# Antibody Fv design against an archaeal UPF0147 family protein

Target sequence: MRMEVEEVIDALNELGEDSSVPKNVKRKISEMINNLKSDKDLSLKVNKSLSDLDDISNDVNIPTFVRTQIWGVASMLEKLE

Starting Fv, with each chain numbered sequentially: VH: EVKLHQSGAELVNPGASVKISCKAPGYSLLSNWFEWVKQRPGHGLEWIGEILPGNGFKNYNEKFKDKATFTADTSSNTAYMQLSSLTSDDSAVYYCAKAPKMYWGQGTTVTVSS VL: DIELTQSPSSMYASLGERVTITCKASQDIKKALNWFQQKPGKSPKTLIYHGSILEDGVPSRFSGSGSGQDYSLIISSLEFEDMGIYYCLQFYQLPFTFGGGTKLELK

The predicted pose of the binder on its target:
């Protein structure tokens, strides 16, 4: 099943609006959204976003629910191709 | 399908310890978290806990915090689980899995002799 | 701990039949739910991750849906190789927990 970039952006916005998400993670989420909206090639945007999400998911200082939501977004990104 | 490689079956005496290894394939990891799961006949699946290799950060299911100990070796991309003070209730198949998609190992059967 | 209640615990179904297996969480888990298939003597195999995303190599007759507390695994047209036990897992909150399983047998 094909995912759309807007679906990924919507998931990122929802996570970024959650008050339990640390400020440094919210900033990275905003940067990812801006990158995904840019005119760059899709594969470049996806690979950068996956790298950023991997870094966040390995940060032991974030709440567990943030890590699991980041995992969900990464899975959506992989379906974009 | 990505598969993790676990160490072989163990037949052990009550009171002993066993250490199970779980090696992820080589090059790339979207997540470094290793999950451990217990399966007994008739008891379904139980999450034991997880480890993030490198810094050694661990989360244990409260049910297993006095039973299981996790370690890891980032240079070999291998996670370990030690089970201590074994009883017949510990006889089970133990799986490791790589989060988040849960790429599973083949399982390690531990049999505690009565 | 978040409880996952799977229904049914077992069922018989005919080839070509549409099969629906449900998983109800004791709280909103925001789609942090995976579905697995386990055949006798084998390790579990991931079918669906994050509620609805089909794992590569899994036949398209499998789909997942749901949100909040209510999730479903659907097999649109049952095939012989689909026999086995199906589990859901929530990974929203520690400890991660599994549903009790659904054994699917050929009628």
């Amino acid at each position: 099943m094909r995912m759309e970039v807007e679906e990924v952006i919507d998931a990122l916005n929802e996570l970024g609006e959650d008050s339990s998400v640390p400020k440094n993670v919210k900033r990275k989420i905003s940067e990812m959204i801006n990158n995904l909206k840019s005119d760059k090639d899709l594969s470049l945007k996806v690979n950068k976003s996956l790298s950023d999400l991997d870094d966040i998911s390995n940060d032991v200082n974030i709440p567990t629910f943030v890590r699991t939501q980041i995992w969900g977004v990464a899975s959506m990104l992989e379906k974009l191709e | 399908e990505v598969k993790l490689h676990q160490s072989g079956a163990e037949l052990v005496n009550p009171g002993a310890s066993v250490k199970i290894s779980c090696k992820a394939p080589g090059y790339s990891l979207l997540s470094n978290w290793f999950e451990w799961v217990k399966q007994r006949p008739g008891h379904g699946l139980e999450w034991i806990g997880e480890i993030l290799p490198g810094n050694g950060f661990k989360n244990y299911n409260e049910k297993f915090k006095d039973k299981a100990t996790f370690t890891a070796d980032t240079s070999s991309n291998t996670a370990y689980m030690q089970l201590s003070s074994l009883t017949s209730d510990d006889s089970a198949v133990y799986y490791c899995a790589k989060a988040p998609k849960m790429y599973w190992g083949q399982g390690t059967t531990v049999t505690v002799s009565s | 701990d978040i409880e996952l209640t799977q229904s049914p615990s077992s069922m018989y179904a005919s080839l070509g039949e549409r099969v629906t297996i449900t998983c109800k969480a004791s709280q909103d888990i925001k789609k942090a739910l995976n579905w697995f298939q386990q055949k006798p003597g084998k390790s579990p195999k991931t079918l669906i991750y994050h509620g609805s995303i089909l794992e590569d190599g899994v036949p398209s007759r499998f789909s997942g849906s749901g949100s909040g507390q209510d999730y479903s695994l659907i097999i649109s047209s049952l095939e012989f190789e689909d026999m086995g036990i199906y589990y859901c897992l929530q990974f929203y909150q520690l400890p991660f927990t599994f549903g009790g399983g659904t054994k699917l047998e050929l009628k």

All structures here are computed rather than measured, and every change in binding is a model's prediction for the variant's interface.

## 1. Light-chain position 91

The first variant has aspartate in place of light-chain Phe91, in CDR-L3. The phenylalanine rests against the target's Thr68 and Trp71, and its backbone hydrogen-bonds to Thr68.

By the model's reckoning, this is a far weaker binder than the starting design, which is kept. The model cannot place the variant reliably, so its contacts are unknown. A plausible cause is the cost of burying a negative charge beside the target's tryptophan.

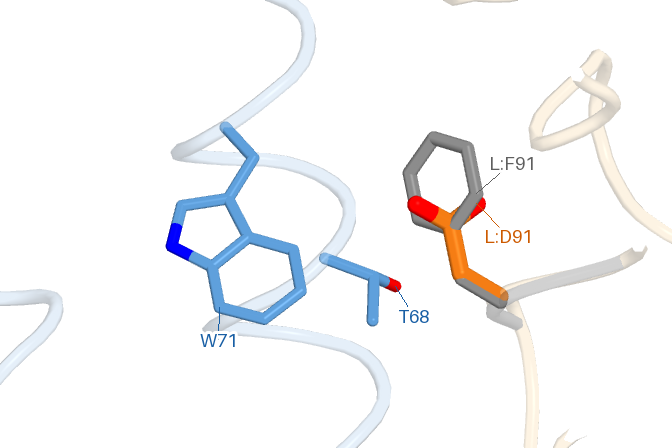
Aspartate (orange) in place of light-chain Phe91 (gray), overlaid on the earlier design's pose, with target Thr68 and Trp71 in blue. Dashes in these pictures mark polar contacts in a single prediction; some don't hold up in repeat predictions, and the text doesn't count them.

## 2. Heavy-chain position 33

Tyrosine goes in place of heavy-chain Trp33, in CDR-H1. The tryptophan lies against target Arg67 and Trp71 and hydrogen-bonds to the backbone of Ser57.

The predicted consequence for complex formation is a gain, and this becomes the best design so far. Tyrosine gives up the hydrogen bond but keeps the packing, while light-chain Tyr49 now touches target Trp71 and bonds to its backbone. The smaller ring may let both chains settle more closely around that residue.

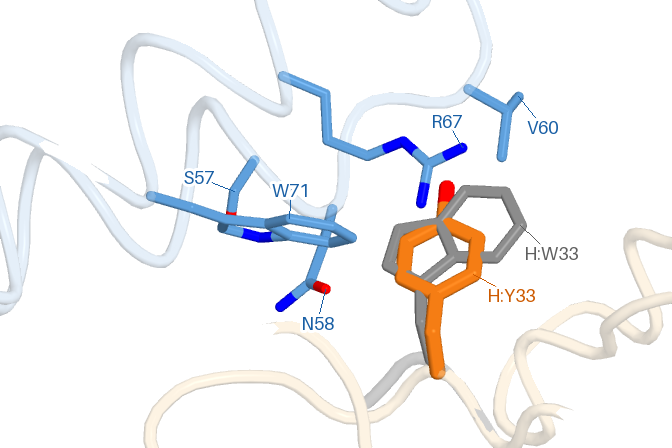
Tyrosine in place of heavy-chain Trp33, with target Ser57, Arg67 and Trp71.

## 3. Light-chain position 92

This variant has histidine in place of light-chain Tyr92, a CDR-L3 residue that leans on target Phe65.

In silico, affinity improves over the best design so far, and the histidine is carried forward. It still meets Phe65. Light-chain Lys30 gains a salt bridge to target Asp18, while light-chain Tyr49 loses its backbone bond to target Trp71. A compact ring appears sufficient here and may leave room for the neighboring loop to adjust.

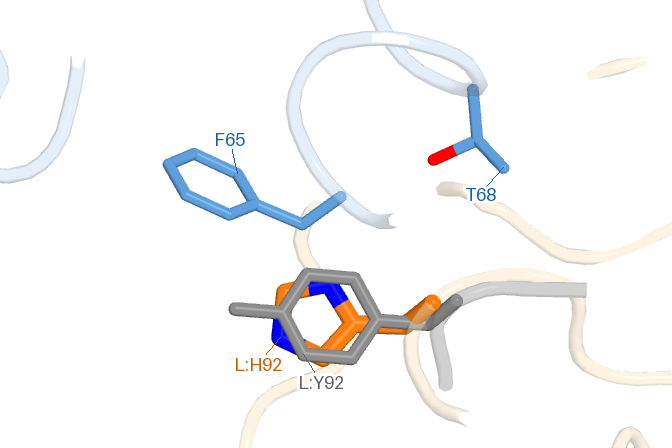
Histidine in place of light-chain Tyr92, with target Phe65 and Thr68.

## 4. Heavy-chain position 33 and light-chain position 49

Methionine goes in place of both heavy-chain Tyr33, which contacts target Arg67 and Trp71, and light-chain Tyr49, a framework residue against target Trp71 and Ser75.

The model rates this variant a weaker binder than the best design so far, so both tyrosines stay. Heavy-chain Met33 keeps the same partners, but light-chain Met49 loses Trp71 and only grazes Ser75. Flexible side chains may enclose the tryptophan less well than flat rings, though either mutation could be responsible.

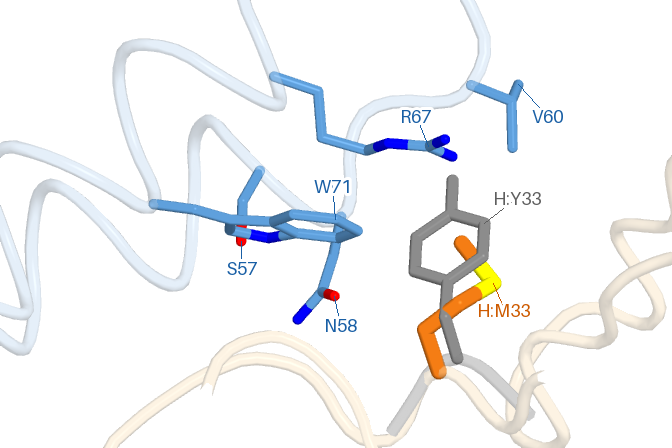
Methionine in place of heavy-chain Tyr33, with target Arg67 and Trp71.

## 5. Light-chain position 91

Here histidine is in place of light-chain Phe91, which at this stage touches target Thr68 and bonds to it through the backbone.

The computed effect on complex formation is a loss, and phenylalanine stays. Histidine preserves both interactions. Heavy-chain Tyr33 gains a hydrogen bond to target Arg67, and light-chain Lys30 loses its salt bridge to target Asp18. The local contacts do not explain the decline.

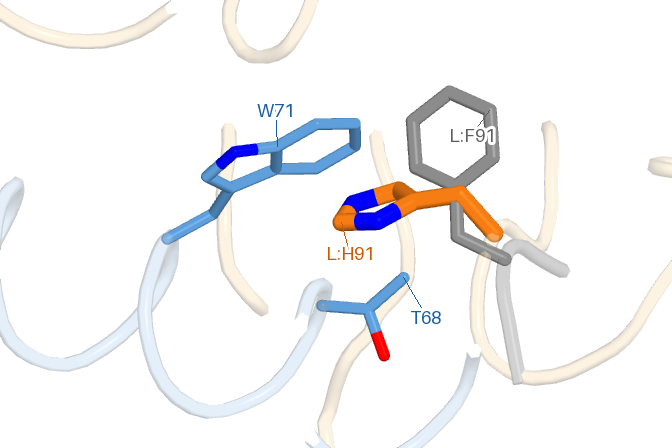
Histidine in place of light-chain Phe91, with target Thr68 and Trp71.

## 6. Heavy-chain position 59 and light-chain position 50

Arginine goes in place of heavy-chain Asn59, in CDR-H2, and asparagine in place of light-chain His50, in CDR-L2. The former just brushes target Arg67, and the latter sits over target Gly72.

Modelled affinity declines relative to the best design so far, and neither mutation is kept. The new arginine finds no lasting partner, the asparagine still meets Gly72, and heavy-chain Tyr33 gains a hydrogen bond to Arg67. Repulsion between the arginines or poorer coverage of the glycine could each contribute.

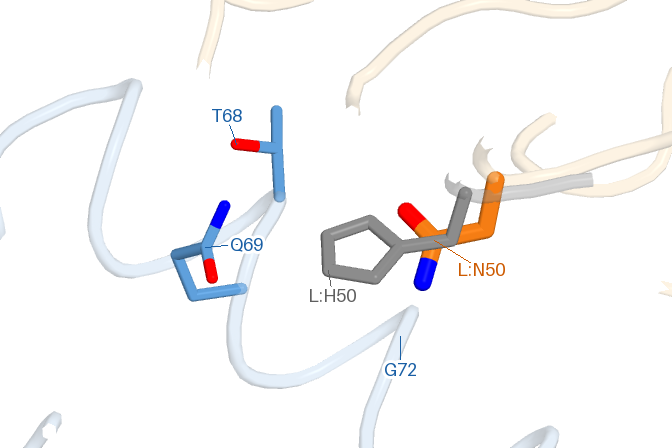
Asparagine in place of light-chain His50, with target Thr68, Gln69 and Gly72.

## 7. Light-chain position 52

This variant has isoleucine in place of light-chain Ser52, a CDR-L2 residue in marginal contact with target Met1.

By the model's reckoning, it binds about as well as the best design so far, which stands. Isoleucine only skims target Met3, so the added hydrophobic surface probably has little to bury itself against.

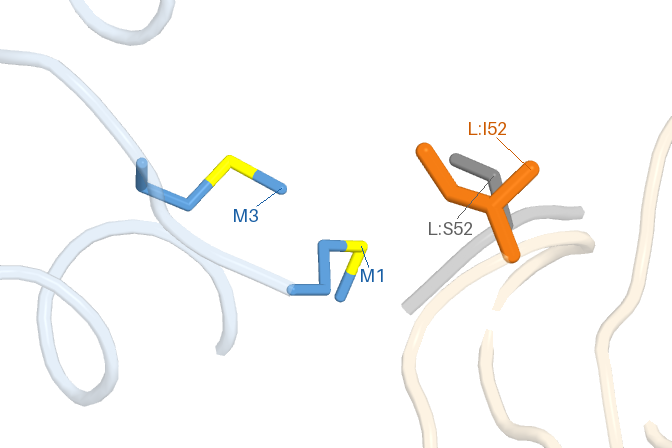
Isoleucine in place of light-chain Ser52, with target Met1 and Met3.

## 8. Heavy-chain positions 33 and 100

Glutamate goes in place of heavy-chain Tyr33, and methionine in place of heavy-chain Pro100, in CDR-H3. Both original residues press on target Trp71, and the tyrosine also meets Arg67.

The prediction for complex formation is a loss, so the pair is dropped. Glutamate forms a salt bridge with Arg67, methionine reaches target Ala74, and both still touch Trp71. However, heavy-chain Ser31 leaves Trp71 and heavy-chain Leu52 leaves target Asn58. The new contacts may not repay the removal of an aromatic ring and a loop-stiffening proline.

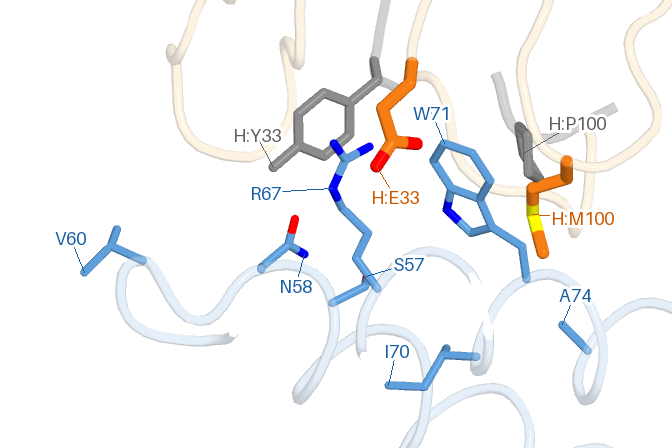
Glutamate and methionine in place of heavy-chain Tyr33 and Pro100, with target Arg67, Trp71 and Ala74.

## 9. Heavy-chain position 33 and light-chain position 56

Methionine in place of heavy-chain Tyr33 is now paired with asparagine in place of light-chain Asp56, in CDR-L2. The tyrosine lies against target Arg67 and Trp71, and the aspartate forms a salt bridge with target Lys79.

In silico, affinity falls far below that of the best design so far, and both mutations are discarded. Methionine retains the packing, asparagine makes a neutral hydrogen bond to Lys79, and heavy-chain Asn55 gains a bond to the backbone of target Asn58. The drop exceeds that of variant 4, which shares the methionine. This suggests that the charge pair matters, although it is not tested alone.

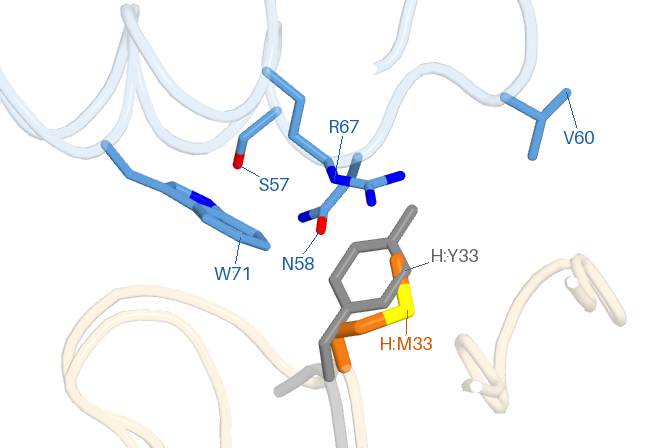
Methionine in place of heavy-chain Tyr33, with target Asn58, Arg67 and Trp71.

## 10. Heavy-chain positions 31 and 33

In CDR-H1, lysine goes in place of heavy-chain Ser31 and tryptophan in place of heavy-chain Tyr33. Both outgoing residues touch target Trp71, and the tyrosine also contacts Arg67.

The model considers this about as good a binder as the best design so far, which is retained. The lysine's backbone bonds to target Asn58. Tryptophan recovers its bond to the target's Ser57 backbone and touches Val60, Arg67 and Trp71. Heavy-chain Leu30 loses target Ala74, and light-chain Lys30 loses target Asp18, so gains and losses may cancel.

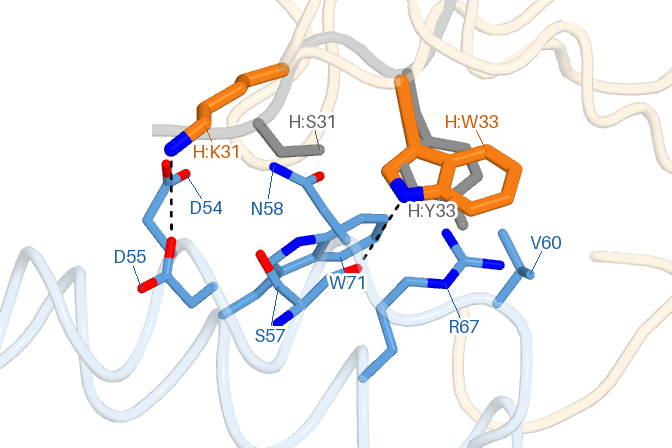
Lysine and tryptophan in place of heavy-chain Ser31 and Tyr33, with target Ser57, Asn58, Val60, Arg67 and Trp71.

## 11. Heavy-chain position 55 and light-chain position 49

Lysine goes in place of heavy-chain Asn55, in CDR-H2, and phenylalanine in place of light-chain Tyr49. The asparagine makes only glancing contact with target Asn58 and Val60, while the tyrosine rests on target Trp71 and Ser75.

The computed result for complex formation is a gain, and both mutations enter the best design so far. Lysine bonds to the Asn58 backbone and lies along Val60, while phenylalanine keeps the tyrosine's partners. Light-chain Lys30 and Ile53 lose target Asp18 and Met76, respectively. The lysine's reach is an attractive explanation, but the credit belongs to the pair.

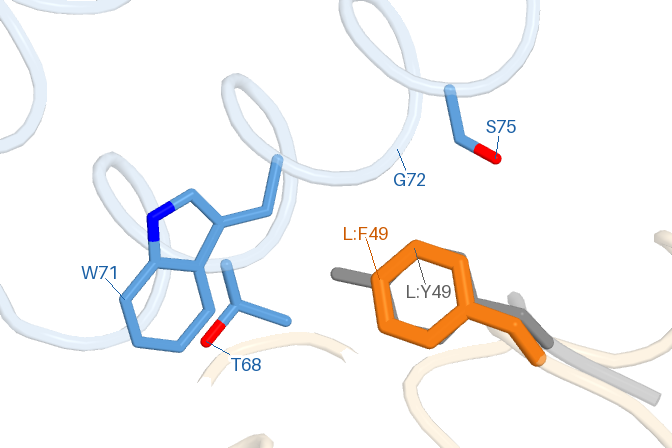
Phenylalanine in place of light-chain Tyr49, with target Trp71 and Ser75.

## 12. Heavy-chain position 57

This variant has tryptophan in place of heavy-chain Phe57, a CDR-H2 residue that covers Val60 in a target loop.

Predicted affinity declines sharply relative to the best design so far, and phenylalanine stays. Tryptophan still reaches Val60, but heavy-chain Lys55 loses its hold on both that valine and the target's Asn58 backbone. The larger ring probably crowds the lysine out.

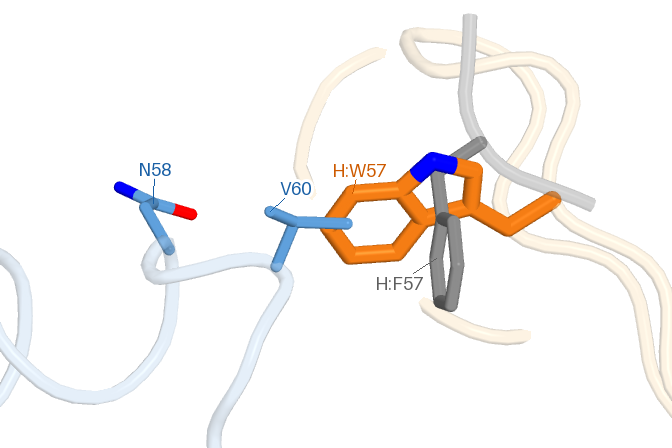
Tryptophan in place of heavy-chain Phe57, with target Asn58 and Val60.

## 13. Light-chain position 93

Serine goes in place of light-chain Gln93, a CDR-L3 residue with no persistent target contact.

By the model's reckoning, binding roughly matches the best design so far, and glutamine is kept. Serine does not engage the target either, which probably accounts for the tie.

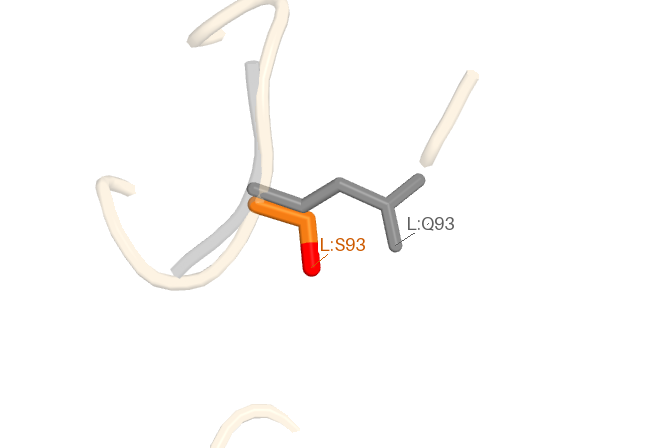
Serine in place of light-chain Gln93, with no target residue near enough to draw.

## 14. Heavy-chain position 52

Here valine is in place of heavy-chain Leu52, which sits in CDR-H2 against target Asn58.

The expected consequence for complex formation is a loss, so leucine remains. Valine misses Asn58 and merely brushes target Val60. Heavy-chain Lys55 loses its bond to the Asn58 backbone, although heavy-chain Tyr33 gains one to the target's Ser57 backbone. Valine seems too short to support this edge of the interface.

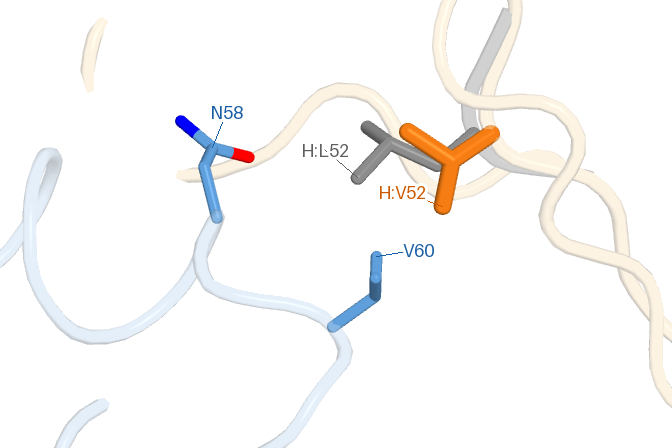
Valine in place of heavy-chain Leu52, with target Asn58 and Val60.

## 15. Heavy-chain position 57 and light-chain position 94

Methionine goes in place of heavy-chain Phe57, which contacts target Val60, and tryptophan in place of light-chain Leu94, which contacts target Thr64 from CDR-L3.

In silico, affinity drops below that of the best design so far, and neither mutation is adopted. Each new residue keeps its predecessor's partner. Again heavy-chain Lys55 loses the target's Asn58 backbone while heavy-chain Tyr33 gains that of Ser57. This may reflect a shift in CDR-H2, though the mutations cannot be separated.

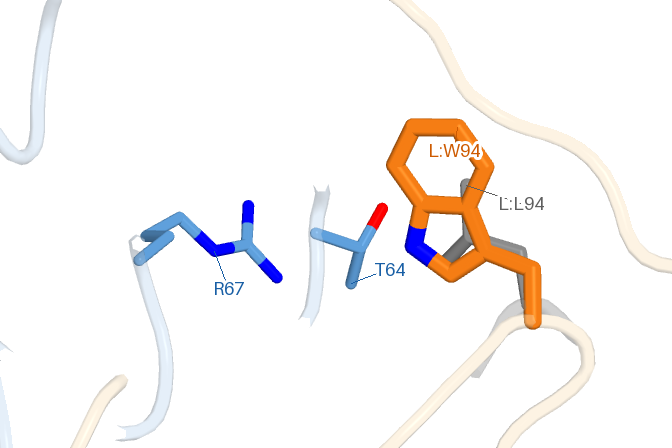
Tryptophan in place of light-chain Leu94, with target Thr64 and Arg67.

## 16. Heavy-chain position 31 and light-chain position 50

Threonine goes in place of heavy-chain Ser31, whose backbone now bonds to target Asn58, and leucine in place of light-chain His50. The histidine currently touches target Thr68 and Gly72 and hydrogen-bonds to the Thr68 backbone.

The model makes this a weaker binder than the best design so far, which stands. Threonine preserves the serine's bond, but leucine keeps only Gly72. Light-chain Phe49 loses target Trp71, while heavy-chain Tyr33 gains a bond to the target's Ser57 backbone. Removing the polar histidine ring is the likelier cause, though it is not isolated.

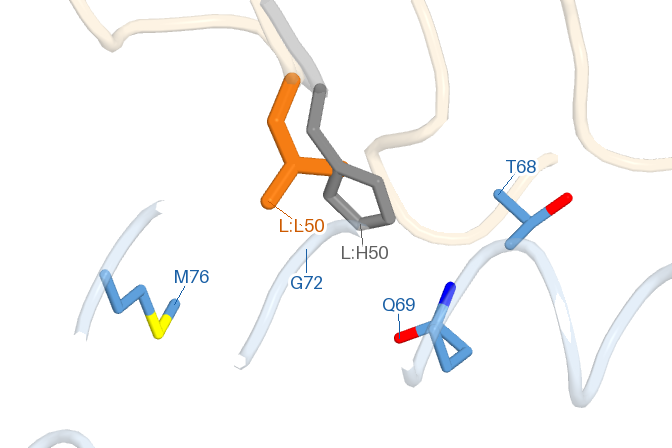
Leucine in place of light-chain His50, with target Thr68, Gln69 and Gly72.

## 17. Light-chain position 91

This variant has glutamine in place of light-chain Phe91, which lies against target Thr68 and Trp71 and bonds to Thr68 through its backbone.

The predicted effect on complex formation is a gain, and glutamine is carried forward. It keeps the backbone bond but not the packing. Light-chain His50 adds contact with target Gln69, while light-chain Phe96 loses target Thr64. The contacts leave the gain largely unexplained. A neutral, flexible side chain may fit where charged aspartate and rigid histidine do not, though those are tested in earlier backgrounds.

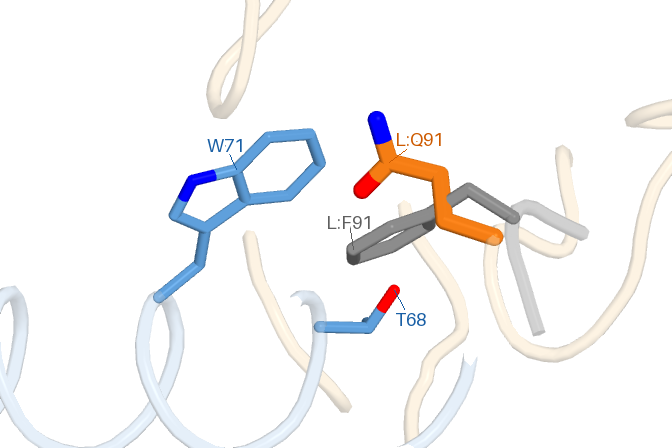
Glutamine in place of light-chain Phe91, with target Thr68 and Trp71.

## The best design and what the target favors

Variant 17 is the best overall, with a confidently modelled interface and far better predicted binding than the start. It carries heavy-chain Tyr33 and Lys55, and light-chain Phe49, Gln91 and His92.

Final sequence: VH: EVKLHQSGAELVNPGASVKISCKAPGYSLLSNYFEWVKQRPGHGLEWIGEILPGKGFKNYNEKFKDKATFTADTSSNTAYMQLSSLTSDDSAVYYCAKAPKMYWGQGTTVTVSS VL: DIELTQSPSSMYASLGERVTITCKASQDIKKALNWFQQKPGKSPKTLIFHGSILEDGVPSRFSGSGSGQDYSLIISSLEFEDMGIYYCLQQHQLPFTFGGGTKLELK

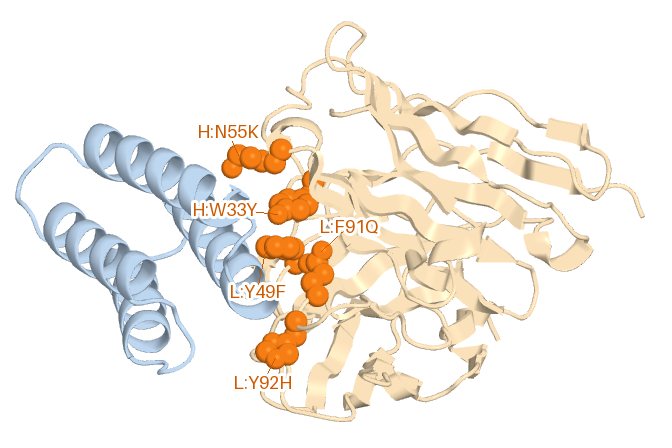
The final complex, with the target in pale blue, the binder in pale orange and side chains that differ from the start as orange spheres.

The predictions favor enclosing target Trp71 with heavy-chain Tyr33, Ala99 and Pro100 and light-chain Phe49, with aromatic rings at heavy-chain 33 and light-chain 49. Along the target's helical surface from Phe65 to Gly72, they favor histidines at light-chain 50 and 92 and neutral glutamine at light-chain 91. At target Asn58 and Val60, the preferred set is heavy-chain Leu52, Lys55 and Phe57, combining nonpolar packing with a bond to the target's backbone.

Charge pairs complete the modelled interface: heavy-chain Glu50 and Lys101 meet target Arg67 and Glu78, and light-chain Asp56 meets target Lys79. The bridge from light-chain Lys30 to target Asp18 comes and goes, so it looks less essential.

The predictions argue against aspartate or histidine at light-chain 91, a larger ring at heavy-chain 57 and a shorter side chain at heavy-chain 52. On the weaker evidence of paired mutations, they also discourage removing the rings around target Trp71 or neutralizing light-chain Asp56. The changes tried at light-chain 52 and 93, which lie at or beyond the interface's edge, offer no predicted benefit.